# Shaping a minibinder for a PadR regulator

A tryptophan, surrounded by other aromatic and aliphatic side chains, marks the binding site on this target, a bacterial transcription regulator PadR N-terminal domain-containing protein.

Target sequence: MSLSHGILGFLSYGNMTGYDLAKVFNSSVNFFWCAQNSHIYLELNKLEKQGYVSCEHIIQSDKPNKKLYHITESGKEEFLNWLSKDSSETVEKNKNAFLLKLFFSGEMKPEESIKILKKFIDDCQKYSDRMSSIPENISKNRDGIEDYKILYWEMTADFGYSYINLCIEWAKRCIQKLEVYK

Starting binder, 70 residues: NDDDDDEEEFAAVMEEVDEALKKSGSSSILAKILLIFGEAFGYFYNDDDDGSLSAEEFRELVIKLIEQDQ

Folding the sequences together gives this model.
């Protein structure tokens, strides 16, 4: 699980509290890496114990005190080493409850499966519509960032957009096949 | 559909923070990541709790990151 390396990656761009880091994480890479806030805080504690991050305690009136996290030099080395390692499994095995349910859906009437697949299409379409804002926002915000870095953000976003649209087309084909059995 | 008022509020905030970023001269990568991706994902999570980012929280976070870069 590479949550710790995602945290190190964001901290290499700037110091943040755990709260702000969670917001940045879930507003940028959440479409392919979902992380619960509690797991981010736990991972920050582990990274601090490993010496990969350090924190500064910020005293706040009217609010709980906050920890401002910094990546350390050893944290930067660990992050870069992780980037350079050969990922032996580029096709990750994931649990997918939706597909598990679909696998056994021959026990139901096809109308019920069609209804579920139509909802799935609706949900995917909402994601696709939201993701369509990213290319324009890149165009508006690329000044001061190396084009090389932007390319990788574009590549990962394009994967997400392509994946969601593939899911829509797959589900439409599934519905067409099920219509025969109604 | 999502609430159209939320989309308009987020769009207004996007204009405001884009102008603030330009005026500041900041090159904060984190602020730019939020400006690039935040609109797509900000109001997907407008239920309370985890991952949710209101338009006001988005503005505050971007401004904070701009100020830290200076």
């Amino acid at each position: 699980m590479s949550l710790s390396h995602g945290i190190l990656g964001f901290l290499s761009y700037g110091n943040m509290t755990g709260y702000d880091l969670a917001k940045v994480f879930n507003s940028s890479v959440n479409f392919f890496w979902c992380a619960q806030n509690s797991h981010i805080y736990l991972e920050l504690n582990k990274l601090e114990k490993q010496g990969y991050v350090s924190c500064e305690h910020i005293i706040q009136s009217d609010k709980p005190n906050k920890k401002l996290y910094h990546i350390t030099e050893s944290g930067k080395e660990e992050f870069l080493n992780w980037l350079s390692k050969d990922s032996s499994e580029t096709v990750e095995k994931n649990k997918n409850a939706f597909l598990l349910k679909l696998f056994f859906s021959g026990e139901m009437k096809p109308e019920e499966s069609i209804k579920i697949l139509k909802k799935f299409i609706d949900d995917c379409q909402k994601y696709s519509d939201r993701m369509s804002s990213i290319p324009e926002n890149i165009s508006k915000n690329r000044d001061g960032i190396e084009d090389y870095k932007i390319l990788y953000w574009e590549m990962t976003a394009d994967f997400g957009y392509s994946y969601i649209n593939l899911c829509i087309e797959w589900a439409k084909r599934c519905i067409q096949k099920l219509e025969v059995y109604k | 559909n999502d609430d159209d008022d939320d989309e308009e509020e987020f769009a207004a905030v996007m204009e405001e923070v884009d102008e603030a970023l330009k005026k500041s001269g900041s090159s904060s990568i984190l602020a730019k990541i939020l400006l690039i991706f935040g609109e797509a994902f900000g109001y997907f999570y407008n239920d309370d709790d985890d991952g949710s980012l209101s338009a006001e929280e988005f503005r505050e976070l971007v401004i904070k990151l701009i100020e830290q870069d200076q």

The binder's second helix lays I29, I33, I36 and F37 against that tryptophan, target W153. The following loop and third helix meet a more polar patch around target Y19, D20 and K23.

All structures and outcomes here are computed rather than measured, with each effect drawn from a comparison of predicted interfaces. Substitutions are always in the binder, and each mutant is built on and compared with the running best, initially the starting design.

## 1. What does D2→N/L34→F/D49→H do to the starting design?

It brings a predicted loss and is dropped. L34 rests against target V24, while D2 and D49 have no steady partners. The mutant cannot be placed reliably, so crowding by the larger ring at position 34 is only an inference.

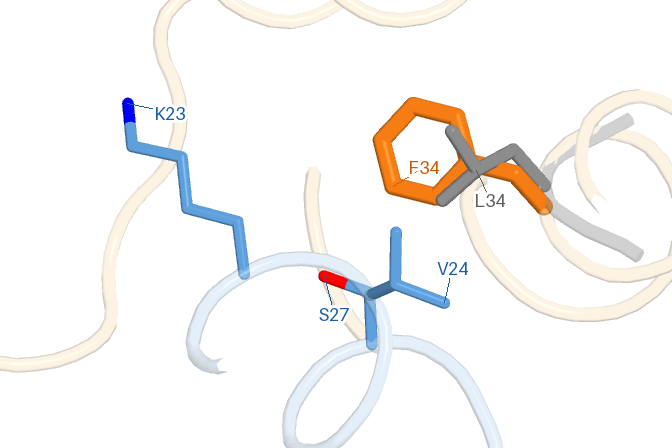
L34→F near target K23, V24 and S27, with the old side chain gray, the new one orange and target residues blue. In every panel, a dashed line is a polar contact in that particular model; the description keeps to bonds found in a majority of the models.

## 2. How does E7→W/M14→W/G38→L fare?

This mutant is a far poorer predicted binder. Originally, E7 has no stable contact, M14 grazes target N137 and G38 grazes target S27. All three substitutions add bulk that could disturb the interface or the binder's fold, but no dependable complex emerges to show how.

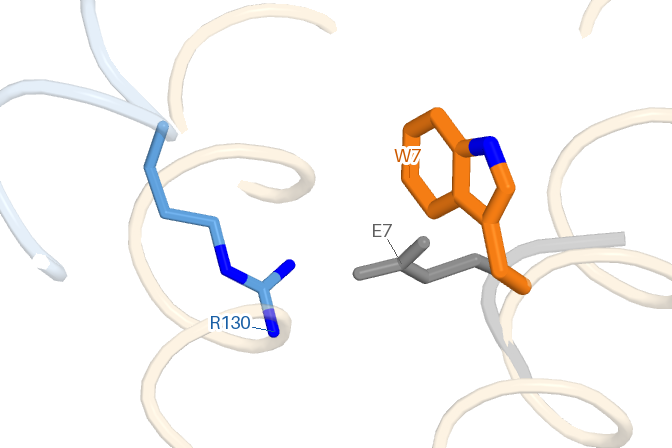
E7→W near target R130, with the mutant laid onto the earlier design's pose.

## 3. What follows from L30→V/L34→Y/S52→Q?

A large predicted loss follows, and the binder's placement is again uncertain. Beforehand, L30 lies against target Y13, G14 and M16, L34 meets target V24, and the S52 backbone hydrogen-bonds to target K23. Both aromatic replacements for L34 accompany losses, suggesting limited room, though neither is tested alone.

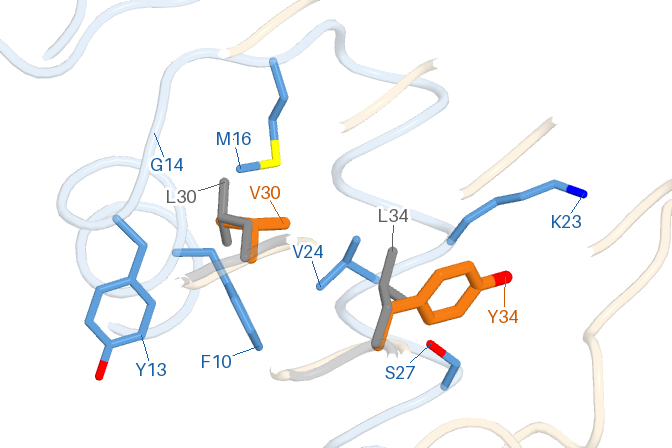
L30→V/L34→Y among target Y13, G14, M16 and V24.

## 4. How does F41→M/L53→M compare?

Predicted binding is about the same, so the starting design stays. M41 keeps the phenylalanine's contacts with target S27, S28 and F31 but loses target M131 and I134. Neighbors may compensate, as F37 picks up target F31 and A40 picks up target M131. In the loop, M53 meets target K23 just as leucine does.

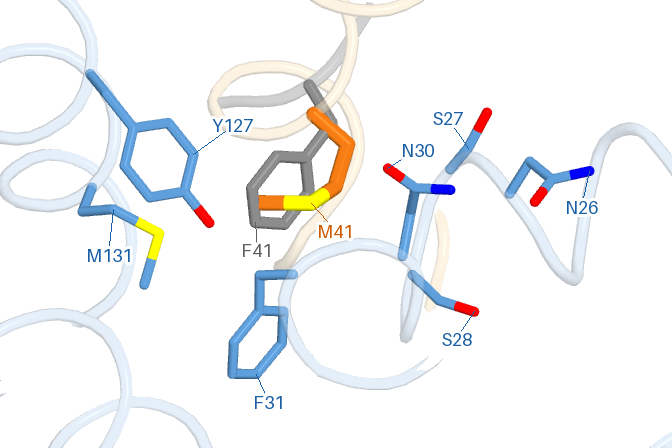
F41→M beside target S27, S28, F31 and M131.

## 5. What is the effect of D2→N/S52→A?

There is no clear predicted change, and neither substitution is kept. Position 2 remains without a partner. A52 only brushes target K23 and lacks the serine's backbone hydrogen bond, which suggests that this bond is dispensable.

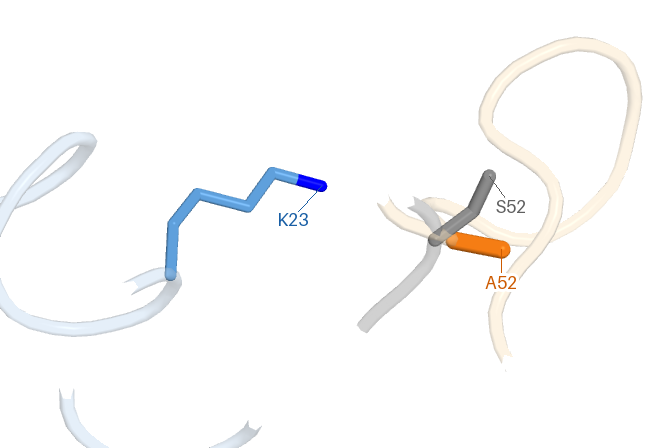
S52→A next to target K23.

## 6. Where does D18→Q/S27→K/L53→M lead?

It yields a predicted gain and becomes the running best. Q18 skims target K140 and N141 as aspartate does, binder position 27 still has no steady contact, and M53 stays against target K23. Elsewhere, E39 settles against target S133. These modest differences do not explain the gain or single out a substitution.

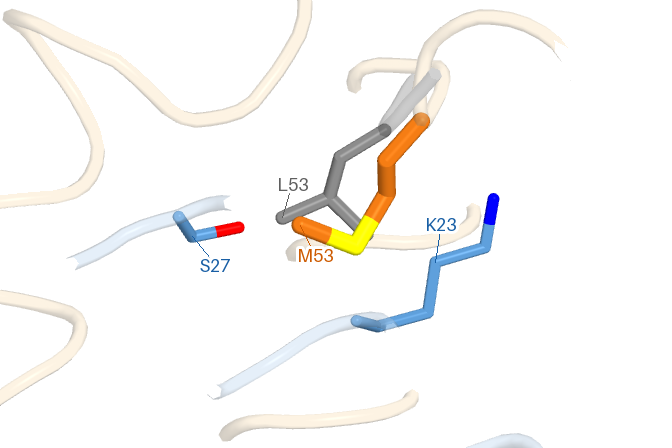
L53→M beside target K23 and S27.

## 7. What happens with M14→L/A40→N/D47→L?

The result is a poorer predicted binder. A40 sits against target R130 and I134, whereas N40 only grazes these and target M131. A larger, polar amide may suit this mostly hydrophobic spot badly. Other changes cloud the cause: L14 loses a faint touch on target N137, L47 brushes target N30, and E39 leaves target S133.

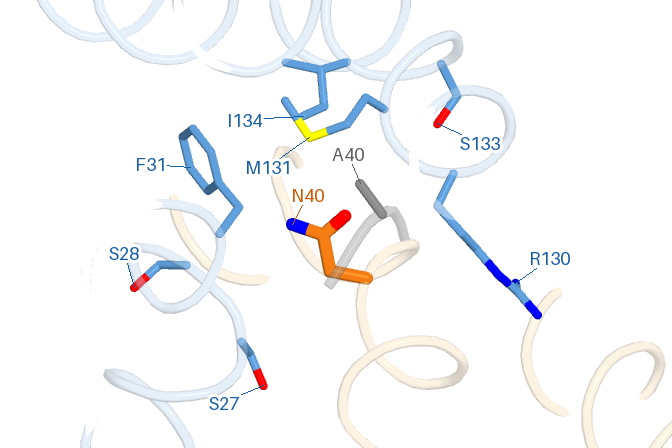
A40→N facing target R130, M131 and I134.

## 8. How does the design respond to Q18→E/G42→T?

Predicted binding holds level, and the running best stands. E18 remains at the fringe of target K140 and N141 and also skims target N137. T42 turns a glancing contact with target S27 into a hydrogen bond, and Y43 leans on target R130. The new bond may merely replace bonds to water.

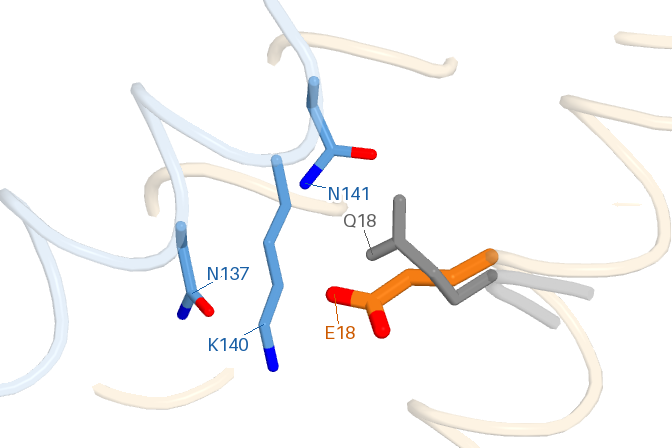
Q18→E near target N137, K140 and N141.

## 9. What comes of D48→T/M53→W?

This is a comparable predicted binder and is not adopted. T48 gains contact with target N26, and W53 retains target K23 while hydrogen-bonding to target S27. However, K64 stops packing against target D20, which may offset these additions.

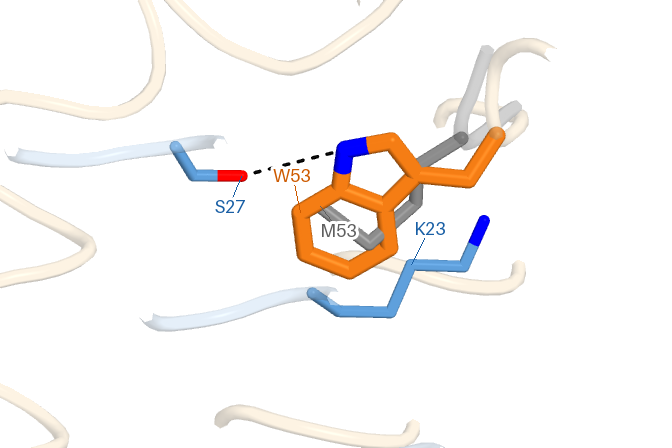
M53→W alongside target K23 and S27.

## 10. How does I29→P/Y43→S perform?

It is a better predicted binder, and both substitutions carry forward. P29 preserves the isoleucine's contacts with target Y13 and W153. S43 gives up a light touch on target R130, and A40 no longer packs there. The contacts leave the gain unexplained, although proline often suits a helix's first turn and might steady the start of the second helix.

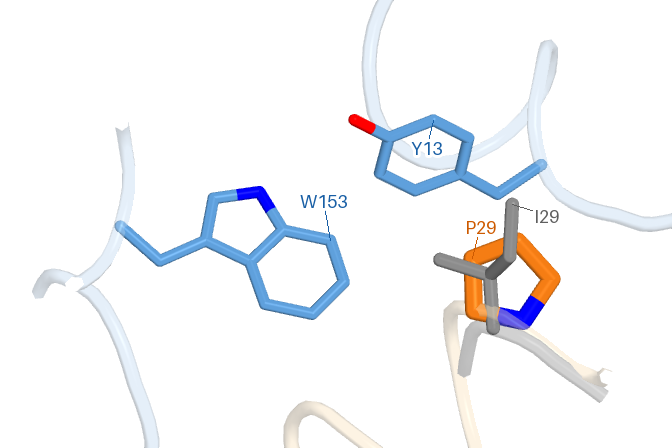
I29→P beside target Y13 and W153.

## 11. What does P29→T/F41→I/S52→G change?

The combination produces a predicted loss. T29 still meets target Y13 and W153, and G52 keeps the backbone bond to target K23, now joined by G51. I41 trades target M131 and I134 for the polar target S28 and N30. Reduced hydrophobic packing could contribute, as could removing proline or loosening the loop with glycine.

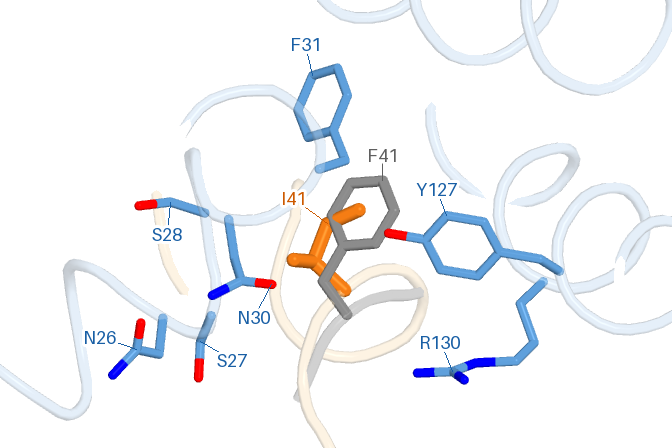
F41→I among target S27, S28, N30, F31 and Y127.

## 12. How does M14→A/A40→P turn out?

It is a poorer predicted binder. A14 loses a weak contact with target N137, and E39 leaves target S133. Yet P40 keeps the alanine's contacts and adds packing against target R130, with which E7 now forms a salt bridge. Proline lacks a backbone NH, so this far into a helix it may cost more than the new contacts repay.

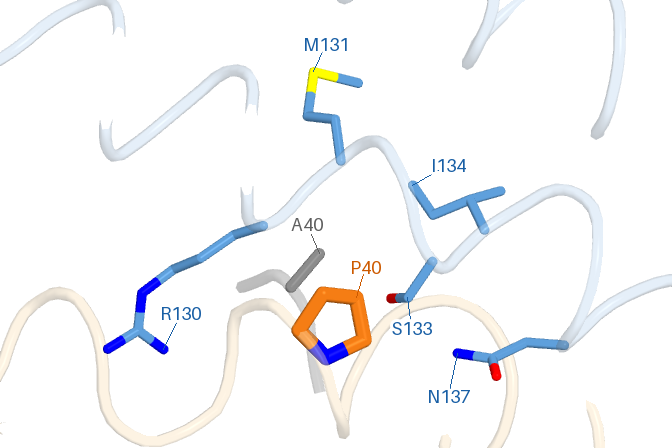
A40→P opposite target R130, S133, I134 and N137.

## 13. What results from F44→I/L61→G?

The predicted loss is large. Neither F44 in the running best nor I44 has a steady partner. G61 removes the leucine's packing against target D20, and Q18 loses a hydrogen bond to target N141. Glycine is the likelier cause, since it both removes a side chain and tends to destabilize helices.

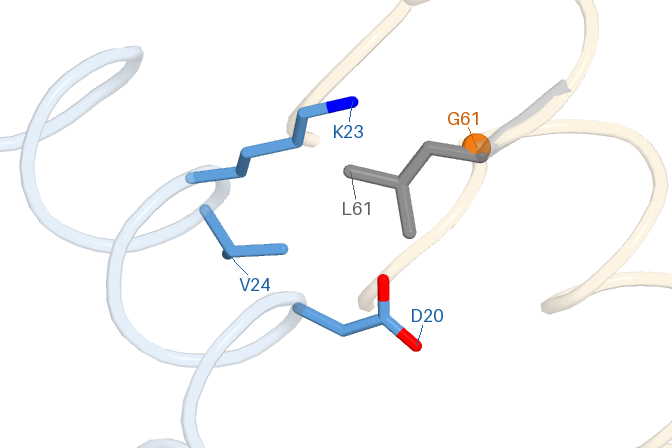
L61→G near target D20, K23 and V24.

## 14. Where does F44→L/D50→E leave the design?

A predicted gain makes this mutant the running best. L44 packs against target Y127 and R130, which F44 does not steadily reach. While D50 only grazes target N37, E50 hydrogen-bonds to target N37 and Y41 and lies against target Y19 and Y41. Y45 also gains target N26. Glutamate's extra methylene plausibly supplies the reach, but either substitution could drive the gain.

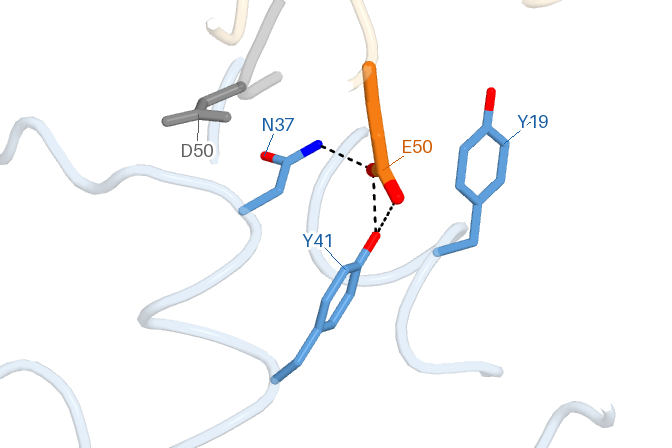
D50→E with target Y19, N37 and Y41, the old binder laid onto the new pose.

## 15. How does M14→F/K32→R/A40→P affect the complex?

It gives a predicted loss. K32 forms salt bridges with target D143 and D147; R32 loses them, though it hydrogen-bonds to the target backbone at N141 and D143. P40 lacks the alanine's backbone bond to target R130, and F14 still only skims target N137. Lost charge pairing and helix strain are both plausible causes.

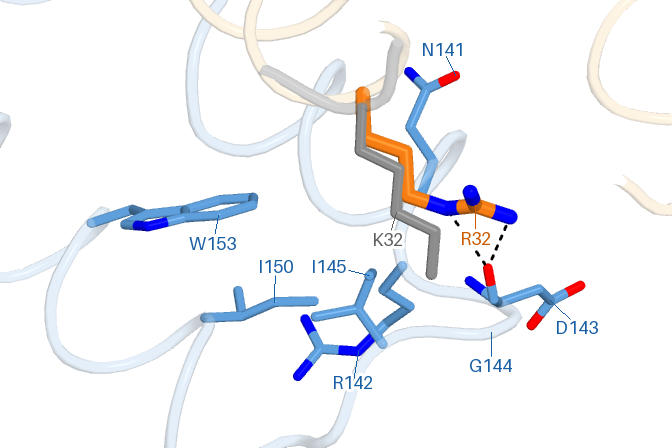
K32→R beside target N141, D143, G144, I145 and W153.

## 16. What is the outcome of D47→Q/L65→I?

The mutant is a poorer predicted binder. D47 nestles against target N37 and hydrogen-bonds to its backbone, whereas Q47 finds no lasting partner. I65 loses light contacts with target M16 and V24. A short carboxylate may anchor the loop better than a longer, neutral amide, though the substitutions are not separated.

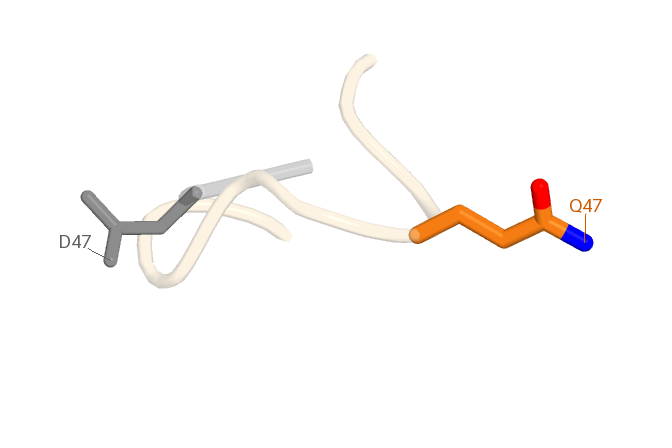
D47→Q, with the old binder laid onto the new pose and no target residue close enough to draw.

## 17. How does F41→L/L61→R measure against the running best?

It is a far poorer predicted binder. L41 keeps target S27, F31 and Y127 but loses target M131 and I134. R61 adds packing against target Y19 and a salt bridge to target D20, while Q68 loses its bond to the target N15 backbone. Both replacements for L61 accompany large losses, hinting that leucine's fit matters more than charge pairing here.

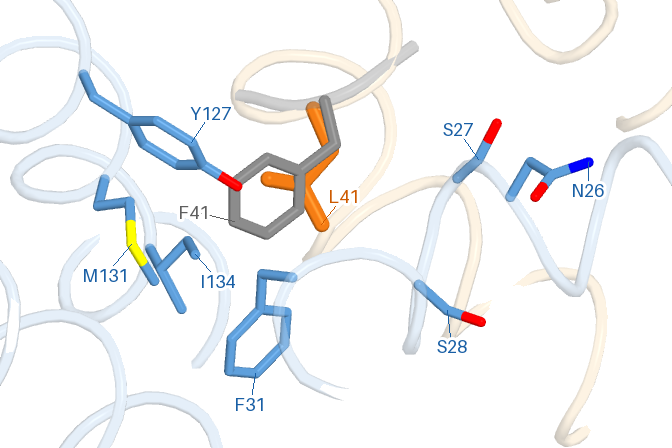
F41→L amid target F31, Y127, M131 and I134.

## 18. What does A40→P/F41→M bring?

The pair brings a predicted loss. P40 loses the backbone bond to target R130, M41 gives up target Y127 and I134, and farther away P29 slips from target W153 and K32 loses its bridge to target D143. Because M41 is tolerated in mutant 4 and every P40 mutant fares worse, proline is the stronger suspect.

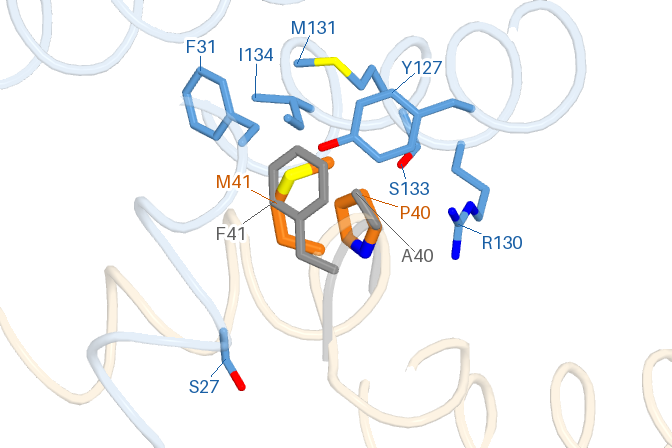
A40→P/F41→M near target F31, Y127, R130, M131 and I134.

## What this target wants

The overall best is mutant 14, a far better predicted binder than the start, with a confidently modelled interface. It carries D18→Q/S27→K/I29→P/Y43→S/F44→L/D50→E/L53→M.

Final sequence: NDDDDDEEEFAAVMEEVQEALKKSGSKSPLAKILLIFGEAFGSLYNDDDEGSMSAEEFRELVIKLIEQDQ

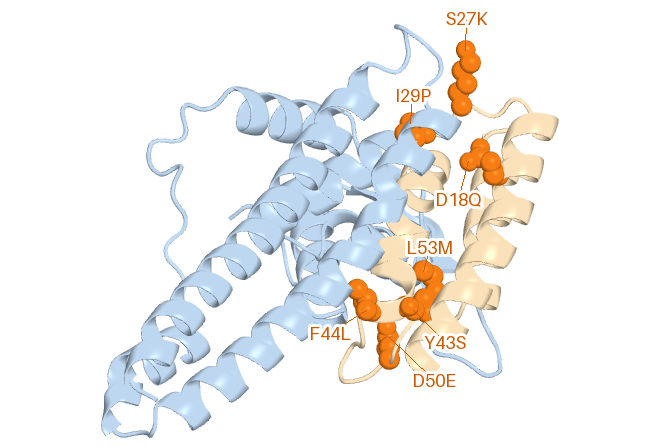
The final complex, with the target pale blue, the binder pale orange and side chains that differ from the start as orange spheres.

The predictions favor a hydrophobic face on the second helix. P29, I33, I36 and F37 gather around target W153, although the last three are never varied. Leucine suits positions 30 and 34, by target Y13 and V24. Small A40, aromatic F41 and aliphatic L44 cover the target stretch from Y127 to I134.

Around this core, they favor polar side chains of suitable length: K32 for target D143 and D147, D47 for the target N37 backbone, and E50 for target N37 and Y41. M53 and L61 supply packing against target K23 and D20.

They disfavor aromatics at position 34, proline or asparagine at 40, leucine or isoleucine at 41, and glycine or arginine at 61. Every replacement of M14 also accompanies a predicted loss. These preferences are inferred from combined substitutions, but together they favor preserving helix shape and hydrophobic fit over simply adding hydrogen bonds or salt bridges.